Antibody variants against a Clostridium rhodanese-related sulfurtransferase

Target sulfurtransferase, possibly a single domain: MLNIDILQDLYKKNKKCGLGTGIQIVTAEDGSWNVFIDLFNTDYEGKIFDPVDIHKSSNNWVRCFKENQIFKGFGGTENLEDILEIFNKWLNNREAQISKLAQQY

Starting antibody Fv: VH: QVQLVQSGAEVKKPGSSVKVSCKASGGTFSNVVIHWVRQAPGQGLEWIGRIQVSNGYTNYNQKFKGRATITADKSTSTAYMELSSLRSEDTAVYYCARVGKKRGKLSIYWGQGTLVTVSS VL: QIQLTQSPSSLSASVGDRVTITCSASSSVDSIYWYQQKPGKAPKAWIYYASIRQSGVPSRFSGSGSGTDYTLTISSLQPEDFATYYCQQVYGGKATFGGGTKVEIK

Modelled complex:
């Protein structure tokens, strides 16, 4: 199953939950990817997210954290899939696999 | 201005049921969560459960699962909590609380409370 | 289920004193909410996401903490601050409250 399919399933199950922005995936002028997922009133509200900060090069990095019930993922030009994979592993209680992903970078 | 008005005080016999209402006004009702909380005389706050109004999804404190039923009616902007098989220890003030978001800020309002007295 | 332990259960302090109330969770939580309740009244939302004051809450109130340990601080106690304060968390769609801290003015 693709990471984007998992994100779509989250949206379908929670599309009327919360009053926030839902899901945003945008590019910044510096070429970075910004991913914001509002978890307010979802089953994941209150779930701890241990921050992820992996830097390999100027175009290959990820920084993810959770703030005010919003998942915030940032990455280099090539890292959108990595951000989504980190989120989905966290969502599915597979945090150990996030540490393994960091070793691969 | 969000306002939550609850139904009036009730006196019940053991073994019966009570249904408390919570009518919301002055804000959206479809995109919020309604919590039910009780407070026995001289005691702290005890969470009963909640309902996501938009989809009807509920979560309950395990202590009340099987006895508590929480519902919402979007057409009347009213949430309900029904507690069955009442016992004297269910004597408490029952509150509803509305949790939503407004411009990224959390919006939390409480009803005035409903005294439910269970006595033989 | 996550349990919240508040300390102290009650306290007495003078006007102008700095007051600190703690809320300890049985396991790590994302955030804590604080409520103020005066006798005979419904609770009022006071602090959310551990540190953000609700509209109308005086700046002498502040919240802090992370993980398992959270605090509510009143920097200079006023007579109108007589109340019971409750912490609360939400995890997996379920909430729990702390036992409350009653603040009395000497």
């Amino acid at each position: 199953m693709l990471n984007i399919d998992i994100l779509q399933d989250l949206y379908k199950k929670n599309k009327k939950c919360g009053l926030g922005t839902g899901i945003q995936i945008v590019t910044a002028e510096d070429g970075s990817w910004n991913v914001f997922i509002d978890l307010f009133n979802t089953d994941y509200e209150g779930k701890i997210f241990d921050p992820v900060d992996i830097h390999k090069s100027s175009n290959n990095w990820v920084r993810c954290f959770k703030e005010n019930q919003i998942f915030k993922g940032f990455g280099g030009t090539e890292n959108l899939e990595d951000i989504l994979e980190i989120f989905n592993k966290w969502l599915n209680n597979r945090e150990a696999q996030i540490s393994k992903l960091a070793q691969q970078y | 201005q969000v306002q939550l008005v609850q139904s009036g005080a009730e006196v019940k016999k053991p073994g019966s049921s009570v249904k408390v209402s919570c009518k919301a006004s002055g804000g959206t009702f479809s995109n919020v969560v309604i919590h039910w909380v009780r407070q026995a005389p001289g005691q702290g706050l005890e969470w009963i459960g909640r309902i996501q109004v938009s989809n009807g999804y509920t979560n309950y404190n395990q202590k009340f699962k099987g006895r508590a039923t929480i519902t919402a009616d979007k057409s009347t902007s009213t949430a309900y909590m029904e507690l069955s098989s009442l016992r004297s220890e269910d004597t408490a003030v029952y509150y509803c609380a509305r949790v939503g978001k407004k411009r990224g800020k959390l919006s939390i309002y409480w009803g005035q409370g409903t005294l439910v007295t269970v006595s033989s | 289920q996550i349990q919240l332990t508040q300390s102290p259960s009650s306290l007495s302090a003078s006007v102008g004193d700095r007051v600190t109330i703690t809320c300890s969770a049985s396991s790590s939580v994302d955030s804590i909410y604080w409520y103020q309740q005066k006798p005979g009244k419904a609770p009022k939302a006071w602090i959310y996401y551990a540190s953000i004051r609700q509209s109308g809450v005086p700046s002498r109130f502040s919240g802090s903490g992370s993980g398992t340990d959270y605090t509510l601080t009143i920097s200079s106690l006023q007579p109108e601050d007589f109340a019971t304060y409750y912490c609360q968390q939400v995890y997996g769609g379920k909430a729990t409250f702390g036992g409350g801290t009653k603040v009395e003015i000497k």

The site consists mostly of target loops. The heavy chain meets target F40 and N41 and forms a salt bridge with D38, while the light chain covers target E45 to I48, K66, N68 and Q69. Numbering runs sequentially along each chain, not by an antibody scheme.

Every structure and binding effect described here is predicted by computation, not measured. Each variant is compared with its parent, the best design up to that point.

1. Heavy-chain L106, in CDR-H3, rests against target F40. What does L106->Q do? Result: The variant is superior by the score and becomes the parent. Glutamine keeps the F40 contact, and target N41 gains hydrogen bonds with heavy-chain R50 and the backbone of heavy-chain V99. Replacing leucine may let the neighbouring residues settle more closely around N41.

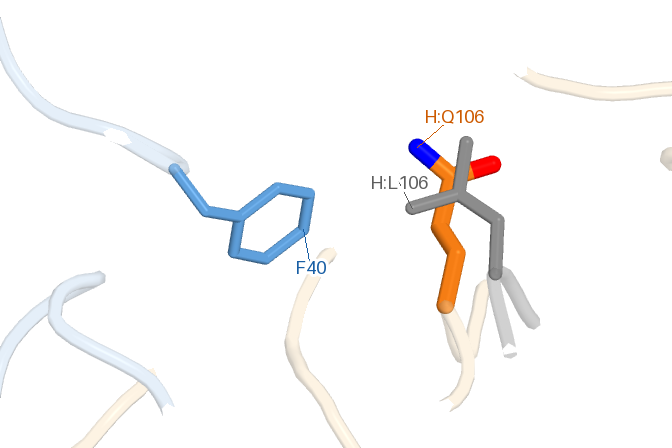
Heavy-chain L106->Q beside target F40, with the old side chain gray, the new one orange and the target blue. In every panel, a dashed line is a polar contact in that particular model; the text counts only contacts that most of the models share.

2. Heavy-chain V99 touches target F40 and hydrogen-bonds to N41 through its own backbone. How does V99->A fare? Result: The score is about level, so the parent stays. Alanine keeps the backbone bond but loses F40, while light-chain V90 and G92 gain contacts with target E45 and D43, respectively. These changes may offset one another.

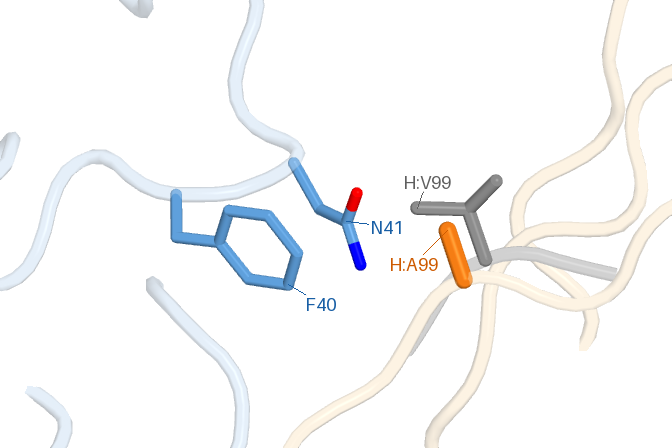
Heavy-chain V99->A with target F40 and N41.

3. Heavy-chain N59 only grazes target D43. What if N59->R accompanies heavy-chain V99->A, at the contact with target F40 and N41? Result: The pair roughly ties with the parent and is not kept. Arginine forms a salt bridge with D43, but heavy-chain Y57 loses its hold on that residue, and alanine again gives up F40. The new charge pair may simply replace other contacts.

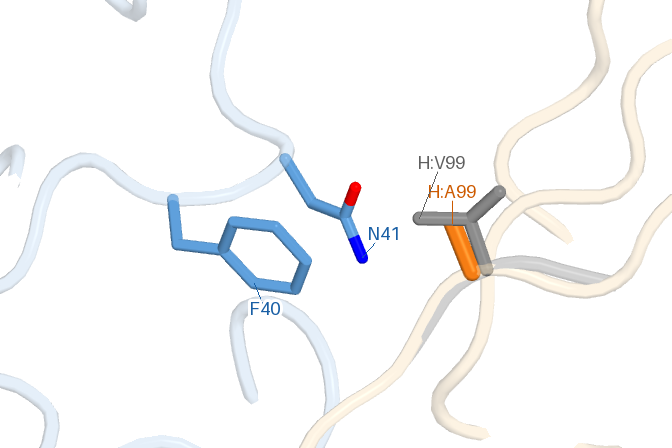
Heavy-chain V99->A, one of the paired substitutions, near target F40 and N41.

4. Heavy-chain G100 lies in faint contact with target F40 and N41. What follows from G100->R? Result: By the score, this variant is inferior and is dropped. Arginine merely brushes F40. Heavy-chain R50 and V99 lose their hydrogen bonds to target N41, as does light-chain Y33 to target E45. Accommodating the side chain probably disturbs the surrounding interface.

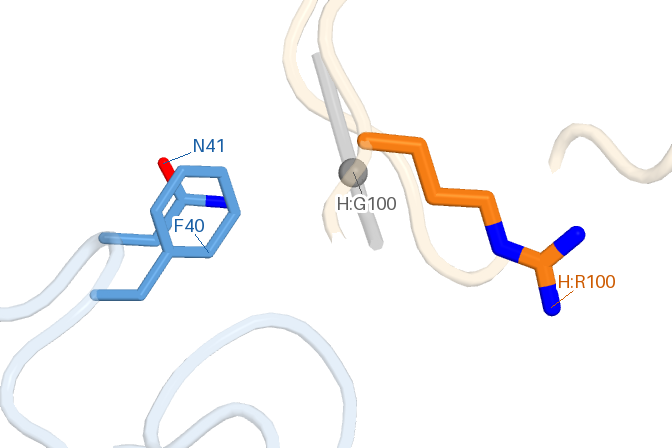
Heavy-chain G100->R beside target F40 and N41.

5. Heavy-chain V33 sits against target N41, and heavy-chain N59 skims target D43. How do V33->Q and N59->R perform together? Result: They are superior by the score, and both carry forward. Glutamine keeps the packing and adds a hydrogen bond to the N41 backbone, which heavy-chain R50 relinquishes. Arginine pairs with D43 as heavy-chain Y57 lets go, and light-chain V90 meets target E45. An amide plausibly suits this polar loop better than valine does, but neither substitution is tested alone.

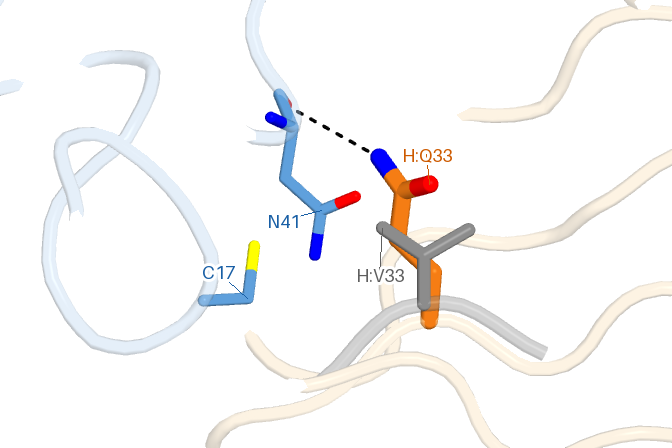
Heavy-chain V33->Q with target C17 and N41.

6. Heavy-chain Q33 bonds to the target N41 backbone, while light-chain Y49 lies against target N68 and Q69. What happens with Q33->T and Y49->H? Result: The variant is far inferior by the score and is set aside. It has no reliable placement on the target, so its contacts cannot be read. Shorter side chains might weaken both patches, but their effects cannot be separated.

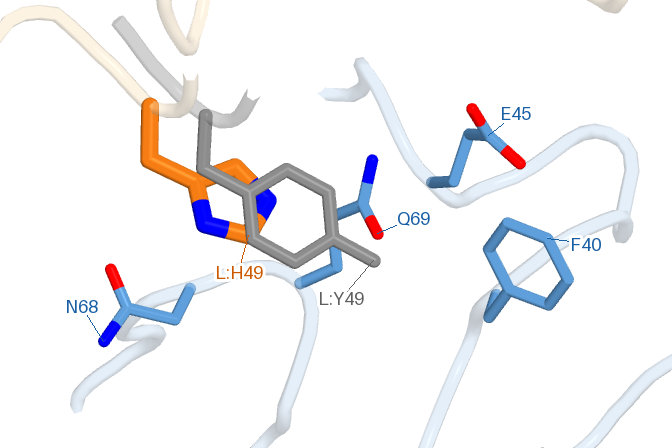
Light-chain Y49->H with target F40, E45, N68 and Q69.

7. Heavy-chain G100 grazes target F40 and N41, and heavy-chain K101 contacts F40 while forming a salt bridge with target D38. What do G100->I and K101->M do? Result: The score hardly moves, and the parent remains. The antibody adopts a different pose, with methionine against target F74 and isoleucine making no lasting contact. The tie therefore says little about whether the original arrangement tolerates either substitution.

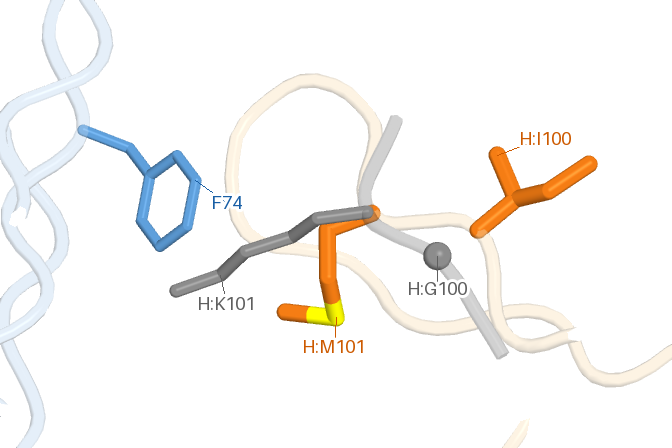
Heavy-chain G100->I and K101->M with target F74, the parent overlaid on the new pose.

8. Heavy-chain N31, in CDR-H1, leans on target K16. How does N31->V compare? Result: It is far inferior by the score, and asparagine stays. No dependable pose emerges, so contacts cannot explain the drop. One possibility is that a branched, nonpolar side chain suits this loop position less well than a small polar one.

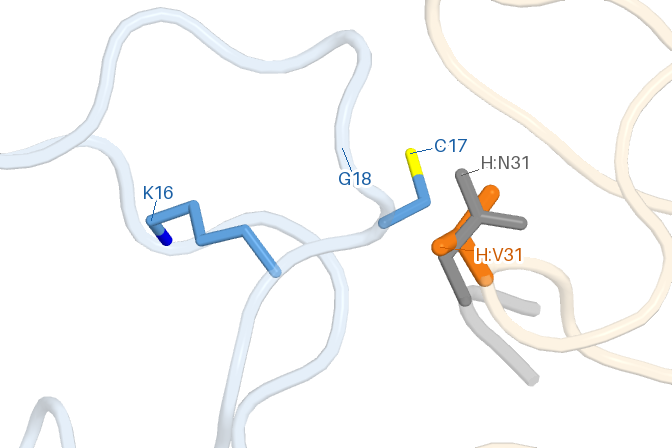
Heavy-chain N31->V near target K16, C17 and G18.

9. Heavy-chain G100 makes only glancing contact with target F40 and N41. What is the effect of adding a methyl group through G100->A? Result: The variant is discarded as far inferior by the score, and it cannot be placed with confidence. The parent's pose may depend on a backbone shape or tight spacing that glycine allows. The isoleucine variant holds level only with a second substitution and another pose.

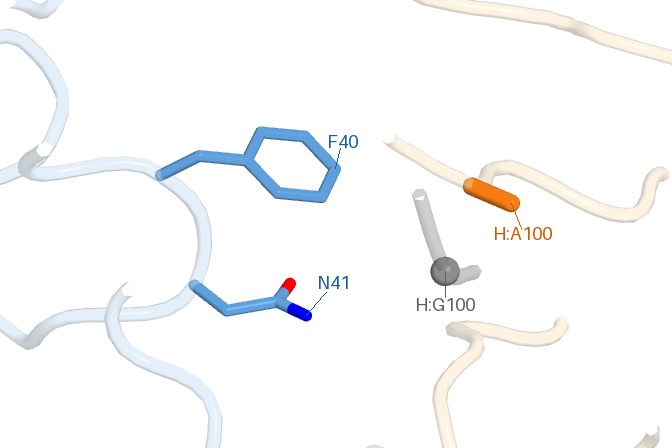
Heavy-chain G100->A beside target F40 and N41.

10. Heavy-chain Q106 lies against target F40. Where does Q106->V rank? Result: Superior by the score, this variant becomes the parent. Valine also touches F40, as leucine and glutamine do, so the contacts alone do not explain their order. Its compact, less flexible side chain may fit the aromatic ring with less crowding.

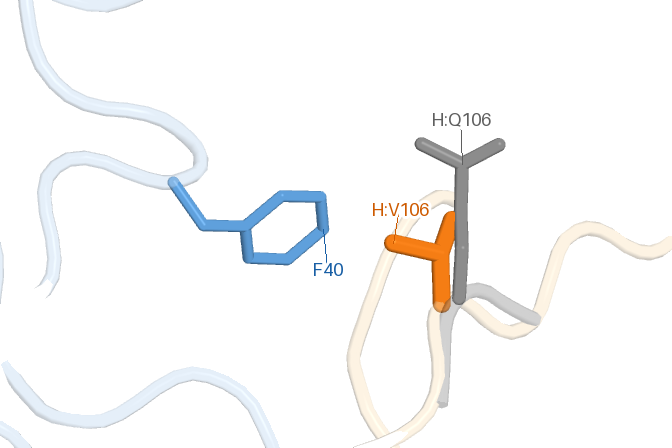
Heavy-chain Q106->V next to target F40.

11. Light-chain Y91, in CDR-L3, covers target G46 and K47. What comes of Y91->H? Result: Histidine is inferior by the score, so tyrosine is retained. The smaller ring only skims target E45, G46 and K47. Tyrosine's broad face probably lies better across the backbone that the target's glycine leaves exposed.

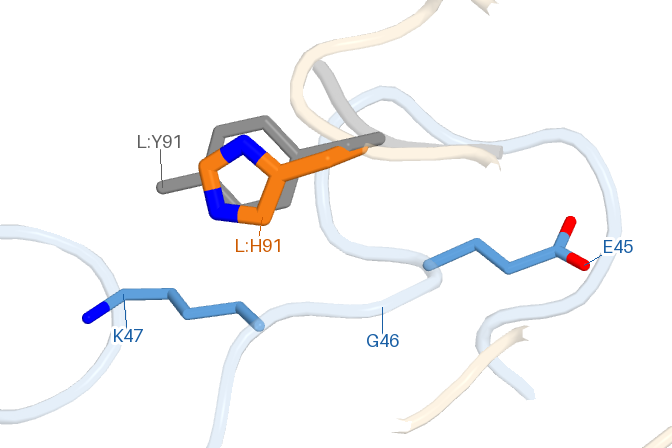
Light-chain Y91->H with target E45, G46 and K47.

12. Heavy-chain K102 has no persistent contact with the target. Does K102->Y change the ranking? Result: The score is essentially unchanged, and the parent stands. Tyrosine finds no steady partner either, which suggests that neither the charge nor the ring contributes much here.

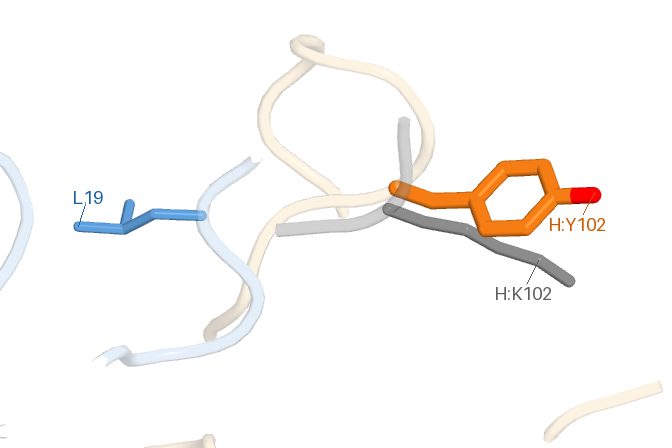
Heavy-chain K102->Y with target L19.

13. In the current parent, heavy-chain N31 touches target C17 and light-chain V29 touches target G46. What about N31->D with V29->I? Result: The variant is comparable by the score and is not adopted. Aspartate contacts target K16 and C17, whereas isoleucine just brushes target G46 and I48. A gain may cancel a loss, or both substitutions may be nearly neutral.

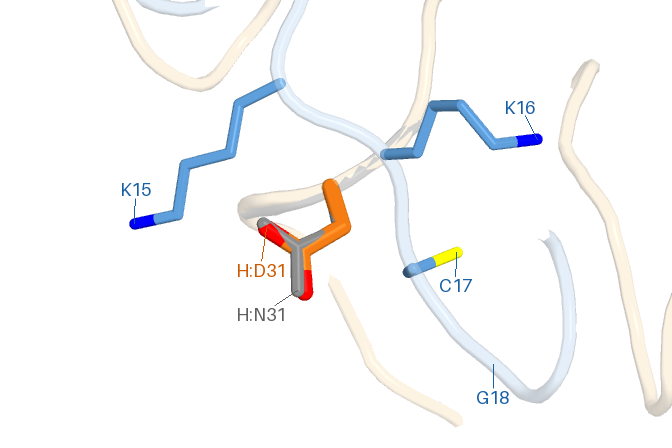
Heavy-chain N31->D near target K15, K16, C17 and G18.

14. Light-chain V90 rests on target E45. How does the polar substitution V90->N fare? Result: By the score it is far inferior, and valine stays. Asparagine hydrogen-bonds to E45, but the pose shifts. Heavy-chain V106 leaves target F40, and heavy-chain V99 loses its bond to target N41, around which heavy-chain Q33 and Q52 rearrange. The local hydrogen bond apparently comes at the cost of the wider fit.

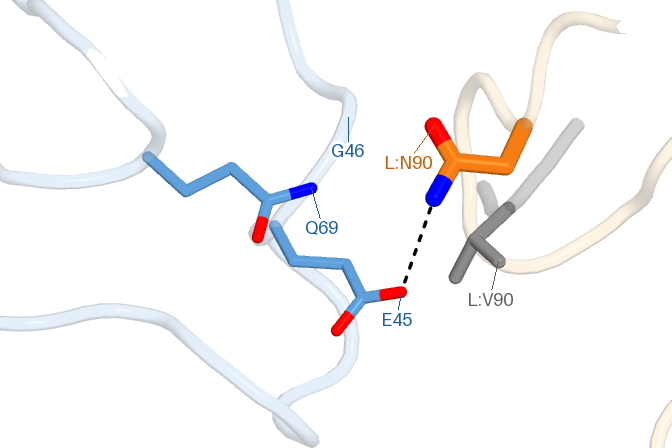
Light-chain V90->N with target E45, G46 and Q69.

15. Light-chain D30 forms a salt bridge with target K66, hydrogen-bonds with G46 and Q69, and touches I48. What does D30->H do? Result: This variant is far inferior by the score and goes no further. The antibody sits differently, with histidine against target D43, Y44 and K47. Aspartate's negative charge and short reach probably help anchor CDR-L1 in the parent.

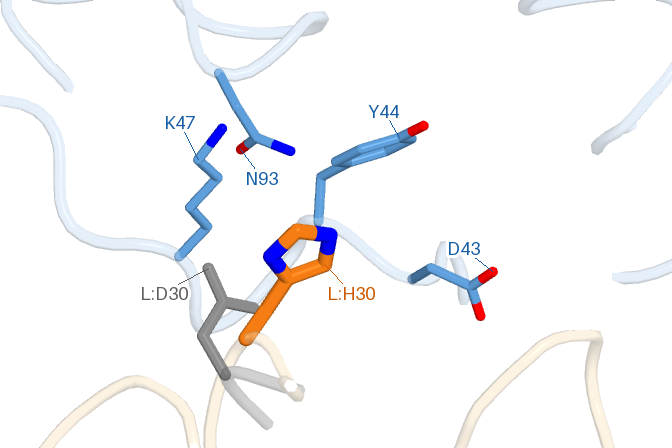
Light-chain D30->H with target D43, Y44, K47 and N93, the parent overlaid on the new pose.

16. Heavy-chain Q52 contacts target C17, and light-chain I52 scarcely reaches target N68. What happens with heavy-chain Q52->L plus light-chain I52->N? Result: The pair is far inferior by the score, leaving the parent in place. Leucine lies against target N41, and asparagine has no stable contact. Heavy-chain Q33 and V99 lose their hydrogen bonds to N41, and Q33 replaces heavy-chain V106 against target F40. This disruption may explain the drop, though the pair alone cannot assign the cause.

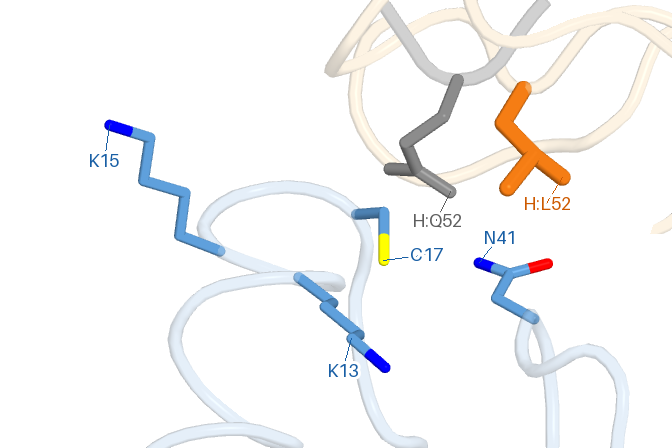
Heavy-chain Q52->L in the paired variant, with target K13, K15, C17 and N41.

17. What does heavy-chain Q52->L do alone, at that same contact with target C17? Result: It too is far inferior by the score and is not kept, so this substitution suffices for a large drop. Leucine again moves onto target N41. Heavy-chain V99 loses its bond there, and heavy-chain Q33 switches from the N41 backbone to its side chain. A nonpolar group seems to upset this polar network.

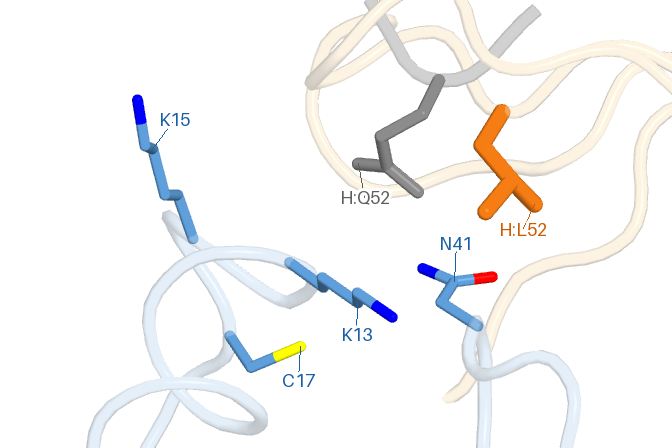
Heavy-chain Q52->L alone, with target K13, K15, C17 and N41.

18. Heavy-chain R50 forms a salt bridge with target D43, while light-chain S31 hydrogen-bonds to target E45 and touches Q69. How do R50->W and S31->F compare with the parent? Result: Together they are far inferior by the score, and neither is retained. No trustworthy pose is found. Bulky aromatic rings probably make poor partners for these acidic residues, although either substitution could be responsible.

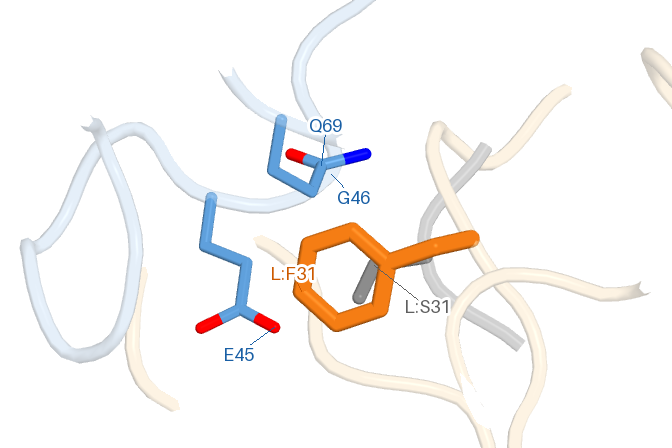
Light-chain S31->F with target E45, G46 and Q69, the variant overlaid on the parent's pose.

The best design overall is variant 10: VH: QVQLVQSGAEVKKPGSSVKVSCKASGGTFSNVQIHWVRQAPGQGLEWIGRIQVSNGYTRYNQKFKGRATITADKSTSTAYMELSSLRSEDTAVYYCARVGKKRGKVSIYWGQGTLVTVSS VL: QIQLTQSPSSLSASVGDRVTITCSASSSVDSIYWYQQKPGKAPKAWIYYASIRQSGVPSRFSGSGSGTDYTLTISSLQPEDFATYYCQQVYGGKATFGGGTKVEIK

It differs from the start by heavy-chain V33->Q, N59->R and L106->V. It is far superior to the start by the score, and its interface is predicted with confidence.

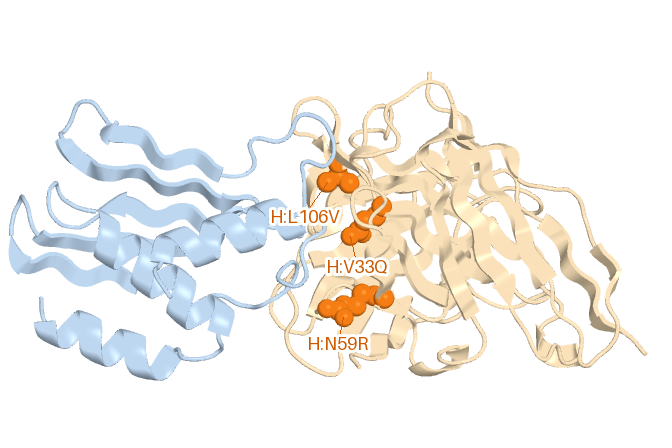
The final complex, with the target pale blue, the antibody pale orange and side chains that differ from the start as orange spheres.

Around target F40, the predictions favor compact nonpolar packing from heavy-chain V106 and V99, although alanine is tolerated at 99. Heavy-chain K101 adds packing there and pairs with target D38. At target N41 they favor hydrogen bonds, supplied by heavy-chain Q33 and the V99 backbone, with glutamine kept nearby at heavy-chain 52. Target D43 takes positive partners in heavy-chain R50 and R59, though their separate value is not established.

On the light chain, the favored residues are an acidic D30 facing target K66, a broad aromatic Y91 over target G46 and K47, and a nonpolar V90 beside target E45. Light-chain S31 and Y33 supply the hydrogen bonds to E45, and light-chain Y49 covers target N68 and Q69.

The predictions argue against replacing heavy-chain G100 on its own, against valine at heavy-chain 31 or leucine at heavy-chain 52, and against histidine at light-chain 30 or 91. They also disfavor gaining a local hydrogen bond, as with asparagine at light-chain 90, at the expense of the fit around target F40 and N41.